Student: The target is a DUF7352 domain-containing protein from Listeriaceae, possibly just one domain of it, and the binder is an antibody Fv.

Target: MNWKIYKYELEIKDSQTIDVPAESVVLSIKNQHEKPVLYVLSDLDCERKGYIRIECRGTGHPCTGTEPFEIVETVLLDDGNLVFHFFTHRMPIPYRQSIS

Starting design: VH: QVQLQQSGAELVRPGTSVKVSCKASGYLFELFYMEWIKQRPGQGLEWIGVINPRNDNTNYNEKFRVKATLTADKSSSTAYMQLSSLTSDDSAVYFCARQPNFYWGQGTLVTVSA VL: DIVMTQAAPSVPVTPGESVSISCRSSKSLVDEFGYTNLFWFLQRPGQSPQVLIYRVSDRDSGVPDRFSGSGSGTAFTLRISRVEAEDVGVYYCMQNTFDPVTFGSGTRLEIK

Modelled complex:
Amino acid sequence: MNWKIYKYELEIKDSQTIDVPAESVVLSIKNQHEKPVLYVLSDLDCERKGYIRIECRGTGHPCTGTEPFEIVETVLLDDGNLVFHFFTHRMPIPYRQSIS
Amino acid sequence: QVQLQQSGAELVRPGTSVKVSCKASGYLFELFYMEWIKQRPGQGLEWIGVINPRNDNTNYNEKFRVKATLTADKSSSTAYMQLSSLTSDDSAVYFCARQPNFYWGQGTLVTVSA
Amino acid sequence: DIVMTQAAPSVPVTPGESVSISCRSSKSLVDEFGYTNLFWFLQRPGQSPQVLIYRVSDRDSGVPDRFSGSGSGTAFTLRISRVEAEDVGVYYCMQNTFDPVTFGSGTRLEIK
């Protein structure tokens, strides 16, 4: 096993995914240099691929689609004038959809 | 390196319960979801459900919601599946499989015999 | 539930030749993020299933490159080139896009 911490800059949008090794654990989402950054602990020896689902919502906006997530991080940008709430799971898990 | 060691074969009577274990090693147990799958000859593979060992949240295939109960013990790195009110239809090999991308245990044969 | 269909219950092959195994789903397996969560497993006699391919075409660690996956949407193919005696077993497709997870009925690879 060869565990290292990596960072990924996030976009400000409602939904996105980040490609990571399948053996990965989300540590946090923080403001770094006015950008939201996802920090991930990954096993570099893992060849299997996975992805992390990230949802983002602004304060006071509708929050549908965020209910099952394990990690919630609030990121303040522009001296606190912009506030974004990020929702994710601790590990890359399969996203399974309901049949409609 | 990832290893899932399941408990041994079970021979049980109808109407009773059985509990199958799946002991994990080679990774941080509570950080990864555990799936359970049933295999009967001629019936193929059926997904039973999933447990998150960190918080004990579960999601079941509706077919198994009453039949199966999934639990996890973080201190022993062991996932469990209990099958209740056993019938001959429950005779099968049962697998644990770890997320993501399905690392499989060796399987546990459960035989329900009258 | 999503039905996974493997129309061929068995496929005979001569060692050294190539074979293709087909799988179809009753609904597109592309999720809302563009991922297609289709797996291929091999179960050898008396053994547990072994992952070969995930996400349609990505080989699992340690799987030889003579195994390849392809397809999209609802139609998927596992191709095995230069078949060896150790490849004997039952090949299953599985979808992980929709709850509940569902499997194909399996295709048994037989050496002629």

How does the antibody sit?

Tutor: The complexes are modeled, so every contact and binding outcome is a prediction, not a measurement. Numbering runs sequentially along each chain, without an antibody scheme.

Heavy-chain F32 and Y33 rest against target M91, while heavy-chain R98 and E35 form salt bridges with target E23 and R96, respectively. Light-chain F33 and Y35 cover the target strands carrying T17, Y51 and R53. Light-chain D58 and D60 pair with target K49 and R48, and CDR-L3 runs along the target's tail, hydrogen-bonding backbone to backbone with Q97.

Student: What happens with heavy-chain L31F + light-chain Y35H?

Tutor: That mutant ranks worse, so the starting design stays. Heavy-chain L31, in CDR-H1, lies against target V25. Light-chain Y35, in CDR-L1, contacts target Y51 and hydrogen-bonds to T17 and D19, which a shorter histidine may not reach. The mutant cannot be placed reliably, so its contacts are unknown.

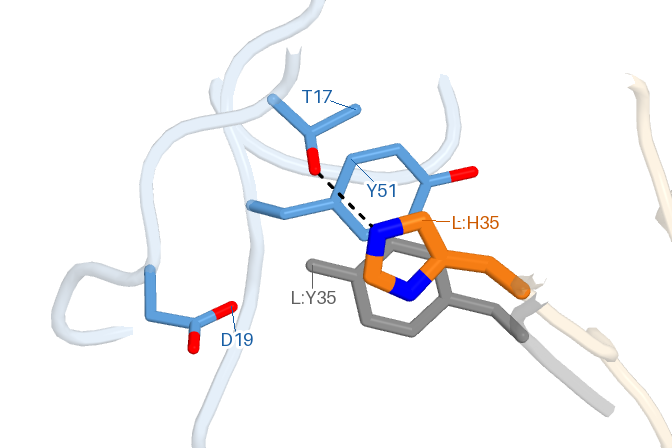
Light-chain Y35H, with the old side chain gray, the new one orange, and target T17, D19 and Y51 blue. Only one of the repeated predictions is pictured each time, with dashes for its possible hydrogen bonds; a bond that most other predictions lack is treated as absent in the text.

Student: And heavy-chain R98H + light-chain F33W + light-chain Y35H?

Tutor: It also ranks worse and is dropped. Histidine is mostly neutral, so it would probably weaken the CDR-H3 attraction to target E23. Tryptophan adds bulk where light-chain F33 meets target S15, T17 and R53. Without a dependable pose, these remain possible causes only.

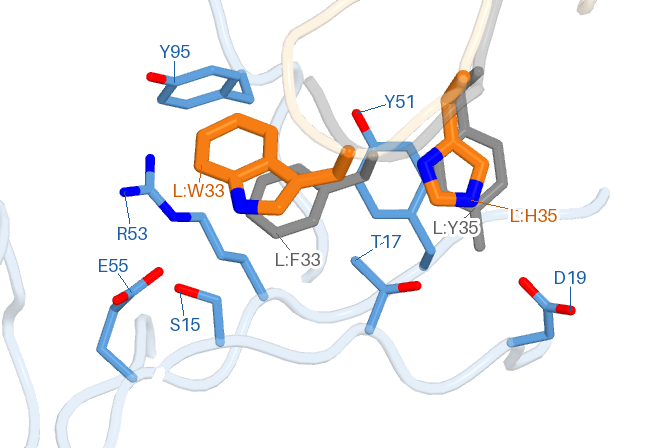
Light-chain F33W + Y35H laid onto the earlier pose, near target S15, T17, D19, Y51 and R53.

Student: What about light-chain F98Y, in CDR-L3?

Tutor: This ranks better and becomes the best design so far. The ring keeps its contacts with target Q97 and I99 and adds S98, so a hydroxyl may suit this partly polar stretch. The gain comes even though light-chain D31 loses its hydrogen bond to target Y51, and light-chain E32 its salt bridge to target R53.

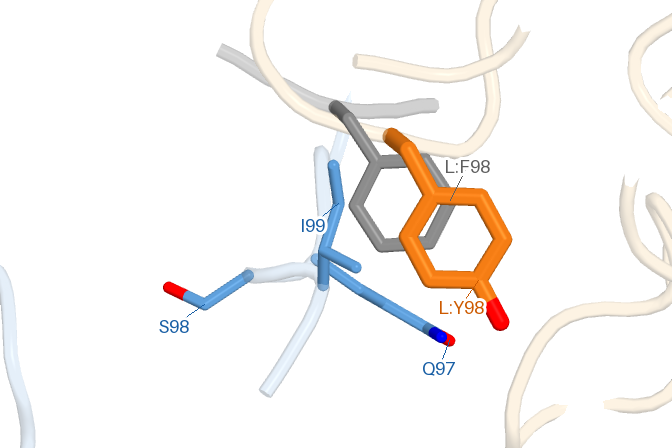
Light-chain F98Y beside target Q97, S98 and I99.

Student: How does heavy-chain P100R, in CDR-H3, fare?

Tutor: It ranks far worse. Proline only grazes target A22 and P92, so lost contacts explain little, and the mutant has no trustworthy pose. Proline may hold the loop in shape, or a long, charged arginine may not fit.

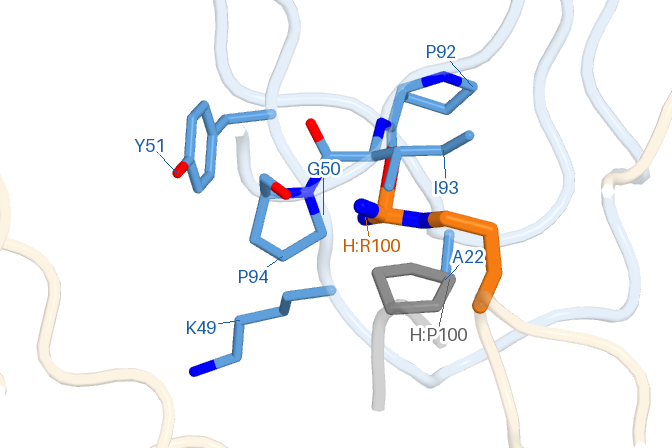
Heavy-chain P100R with target A22, K49, Y51 and P92.

Student: Suppose we take heavy-chain F32Y + light-chain F33D + light-chain Y98F.

Tutor: The result ranks far worse, with no clear placement. It adds a hydroxyl to the CDR-H1 ring beside target E23 and M91, and undoes the CDR-L3 gain. It also puts a small acid where light-chain F33 covers target S15, Q16, T17, R53 and Y95. Losing that cover could be costly, but the effects cannot be separated.

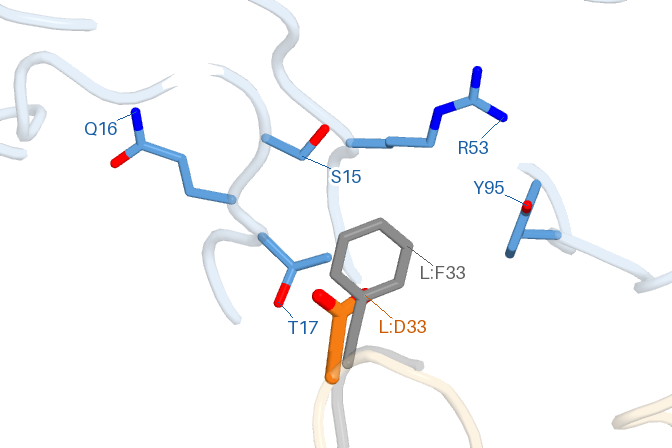
Light-chain F33D laid onto the earlier pose, with target S15, Q16, T17, R53 and Y95.

Student: What of heavy-chain N57L + Y103E?

Tutor: The pair ranks better, and both mutations are kept. In CDR-H2, asparagine only brushes target P68, whereas leucine settles against it, a plausible nonpolar match. In CDR-H3, glutamate gives up tyrosine's contact with target R48 and sits near the similarly charged target E23. That looks unfavorable, though neither mutation is seen alone.

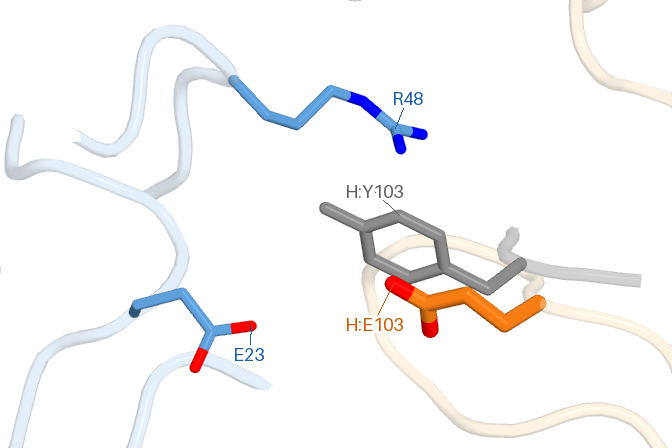
Heavy-chain Y103E with target E23 and R48.

Student: And heavy-chain Q99H, in CDR-H3?

Tutor: It ranks far worse than the best design so far. Glutamine lies against target P94, and with histidine no convincing pose emerges. A rigid ring may fit poorly in this arrangement of the interface.

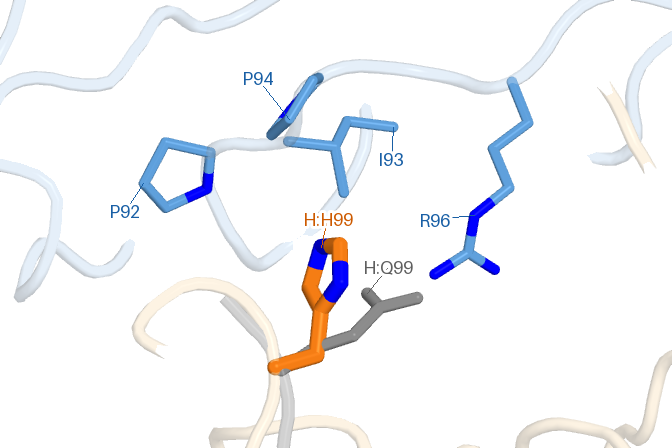
Heavy-chain Q99H near target P92, I93, P94 and R96.

Student: What if it is heavy-chain Q99H + light-chain Y35H?

Tutor: Again the mutant ranks far worse, and its position is uncertain. Besides altering the residue against target P94, it removes the tyrosine that hydrogen-bonds to target T17 and D19. Neither mutation is adopted here.

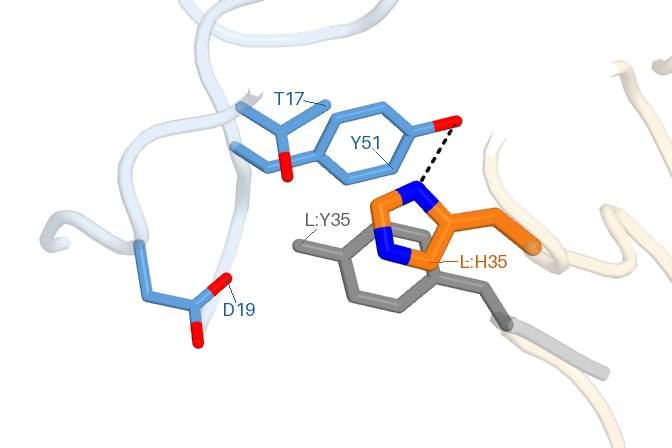
Light-chain Y35H beside target T17, D19 and Y51.

Student: How about heavy-chain F32R + light-chain F33D + light-chain Y98F?

Tutor: This one ranks worse, and the pose moves. Arginine retains the packing against target E23 and M91, adding a salt bridge to E23 and a hydrogen bond to the A22 backbone. But aspartate holds only target T17, albeit with a hydrogen bond, and light-chain F98 has no lasting contact. The new polar bonds apparently fail to repay the lost packing.

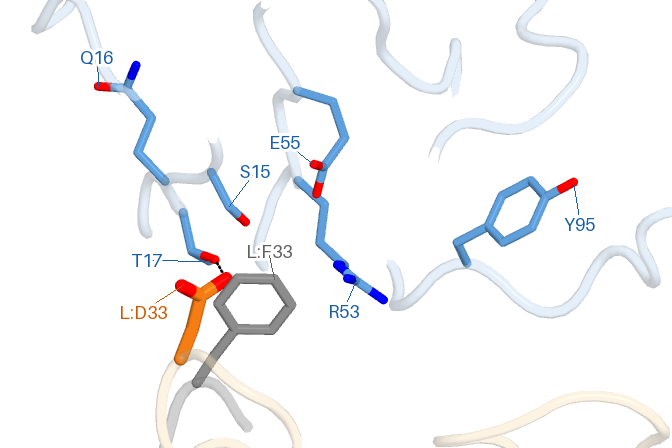
Light-chain F33D among target S15, Q16, T17, R53 and Y95.

Student: What does light-chain Y35H + N37D do, both in CDR-L1?

Tutor: It ranks worse and is set aside. Histidine still lies against target T17 and Y51 but loses the hydrogen bonds to T17 and D19. Neither asparagine nor aspartate at light-chain position 37 steadily engages the target, so there seems to be little compensation.

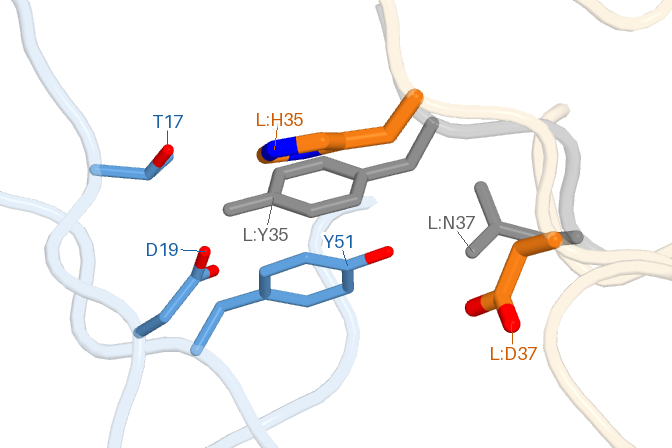
Light-chain Y35H + N37D with target T17, D19 and Y51.

Student: And light-chain Y35H + D99F?

Tutor: That combination ranks better and is now the best design so far. Histidine gives up the same hydrogen bonds. In CDR-L3, aspartate's backbone bond to target Q97 gives way to phenylalanine lying across target P92, I93 and P94, a nonpolar patch that should suit a ring.

The antibody also repositions: heavy-chain Y33 leaves target I93 for R90 and M91, and heavy-chain E35 loses its salt bridge to target R96. The new packing may explain the gain, although no mutant isolates it.

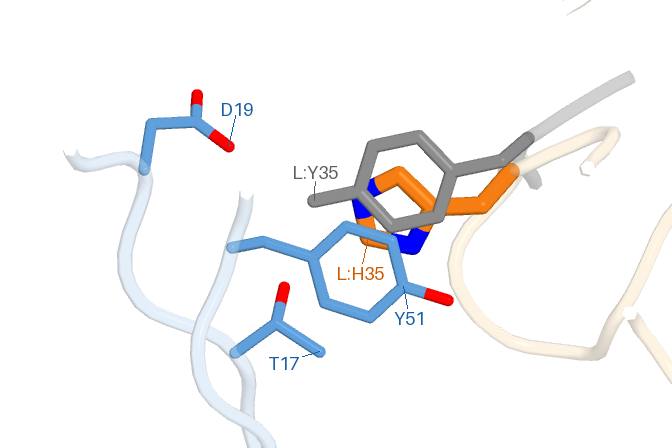
Light-chain Y35H near target T17, D19 and Y51.

Student: Where does heavy-chain L57F + light-chain D58N land?

Tutor: It ranks far worse. Leucine by now spans target E67, P68 and F69, while the bulkier phenylalanine keeps only P68. In CDR-L2, neutral asparagine forfeits the salt bridge to target K49. Either loss could matter, and heavy-chain Y33 also slips from target R90 and M91 back to I93.

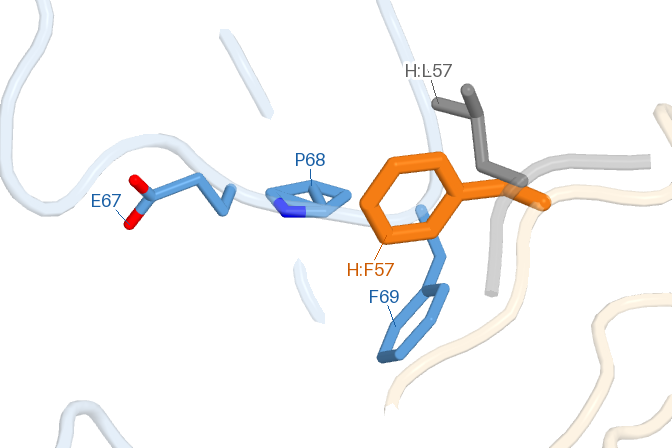
Heavy-chain L57F with target E67, P68 and F69.

Student: What about heavy-chain T58Y, in CDR-H2?

Tutor: This too ranks far worse. Both side chains merely skim target P68, so local contacts do not explain it. Heavy-chain Y33 again trades target R90 and M91 for I93, suggesting that the larger residue disturbs the interface indirectly.

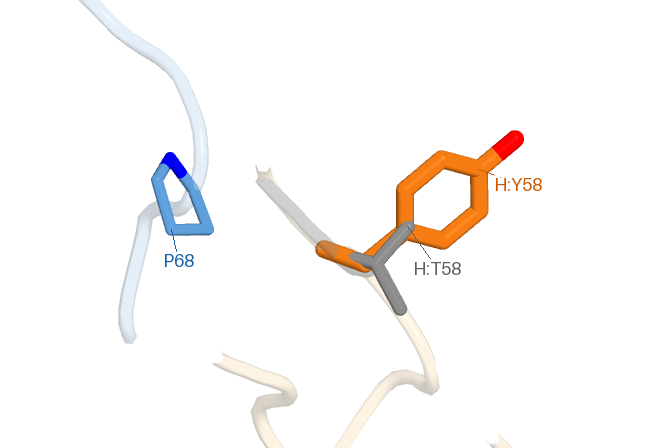
Heavy-chain T58Y beside target P68.

Student: How does heavy-chain L31F + heavy-chain Q99H + light-chain N37D compare?

Tutor: It ranks better, and all three are carried forward. Phenylalanine keeps target V25, reaches L41, and hydrogen-bonds through its backbone to target R90. Histidine retains glutamine's contact with target M91, adding packing against R90 and a hydrogen bond to its backbone. Aspartate touches and hydrogen-bonds to target Y51, as asparagine already does in this pose.

Each mutation appears earlier in a losing mutant. Heavy-chain position 99 now faces target M91 instead of P94, which may be why histidine is accommodated, but the credit belongs to the set.

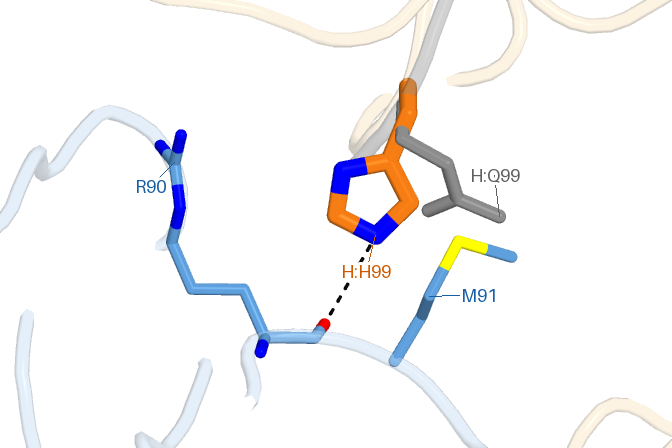
Heavy-chain Q99H with target R90 and M91.

Student: And heavy-chain L57V + light-chain F99V?

Tutor: Together they rank far worse. Heavy-chain position 57 leaves target F69 for P68 and Y95. The light-chain valine keeps target P94 but exchanges P92 and I93 for Y95 and R96. Both gain backbone hydrogen bonds, yet heavy-chain Y33 loses target F69 and E70. The smaller side chains probably fill these nonpolar sites less well.

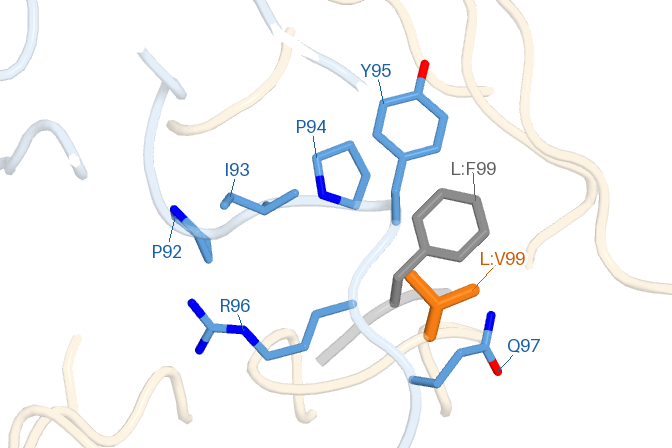
Light-chain F99V along target P92 through Q97.

Student: What comes of heavy-chain R54Y + light-chain E32K?

Tutor: The mutant ranks far worse, despite seemingly better charge matching. Tyrosine removes a CDR-H2 positive charge near target R90 and rests against it. In CDR-L1, lysine pairs with target E55, where glutamate hardly reaches target R53. However, arginine's hydrogen bond to the target V26 backbone disappears, the antibody shifts, and heavy-chain Y33 loses target F69 and R90. Those costs may dominate.

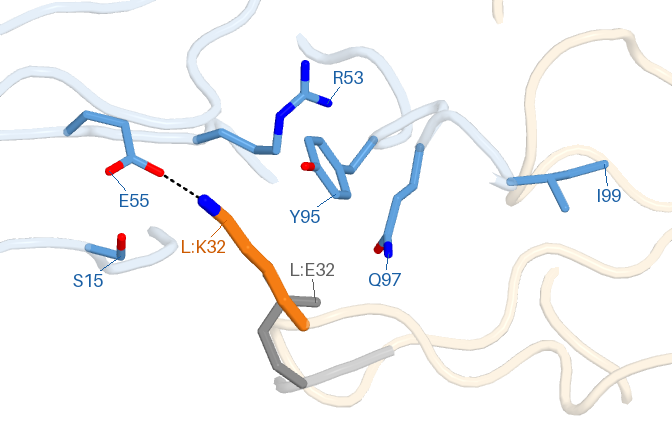
Light-chain E32K near target R53, E55 and Y95.

Student: And heavy-chain Y33L + heavy-chain V50F + light-chain S61M?

Tutor: It ranks far worse, with a displaced pose. Leucine touches target M91 and I93 but lacks tyrosine's contacts with F69 and R90 and its hydrogen bond to E70. In CDR-H2, valine fits against target F69 and M91, whereas phenylalanine only grazes R96, perhaps being too large. Methionine in CDR-L2 makes fuller contact with target E47 than serine does, apparently without making up the difference.

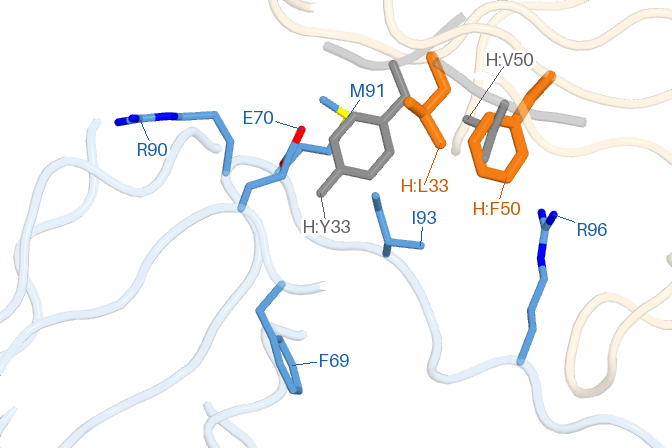
Heavy-chain Y33L + V50F with target F69, E70, R90, M91, I93 and R96.

Student: Which design is best overall?

Tutor: The one carrying heavy-chain L31F + N57L + Q99H + Y103E and light-chain Y35H + N37D + F98Y + D99F. It ranks far better than the start, and its interface is predicted with confidence.

Final design: VH: QVQLQQSGAELVRPGTSVKVSCKASGYLFEFFYMEWIKQRPGQGLEWIGVINPRNDLTNYNEKFRVKATLTADKSSSTAYMQLSSLTSDDSAVYFCARHPNFEWGQGTLVTVSA VL: DIVMTQAAPSVPVTPGESVSISCRSSKSLVDEFGHTDLFWFLQRPGQSPQVLIYRVSDRDSGVPDRFSGSGSGTAFTLRISRVEAEDVGVYYCMQNTYFPVTFGSGTRLEIK

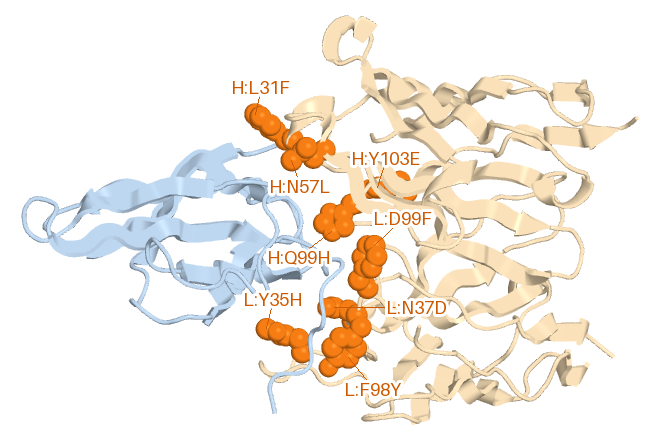
The final complex, with the target pale blue, the binder pale orange, and side chains that differ from the start as orange spheres.

Student: So what does this target want from a binder?

Tutor: The predictions favor close packing around target F69 and R90 through P94, supported by hydrogen bonds. That means tyrosine at heavy-chain 33, compact valine at heavy-chain 50, leucine at heavy-chain 57 and phenylalanine at light-chain 99. In that pose, heavy-chain F31 and H99 both engage target R90.

Farther out, they favor an aromatic ring at light-chain 33 over the target strands, tyrosine at light-chain 98 by target Q97, and proline at heavy-chain 100. Opposite charges persist too: heavy-chain R98 against target E23, and light-chain D60 against target R48.

They disfavor shrinking the central packing residues, adding bulk at heavy-chain 50, 57 or 58, and putting an acid at light-chain 33, though much of that evidence comes from combined mutations. Above all, they argue against gaining a salt bridge at the expense of the surrounding packing.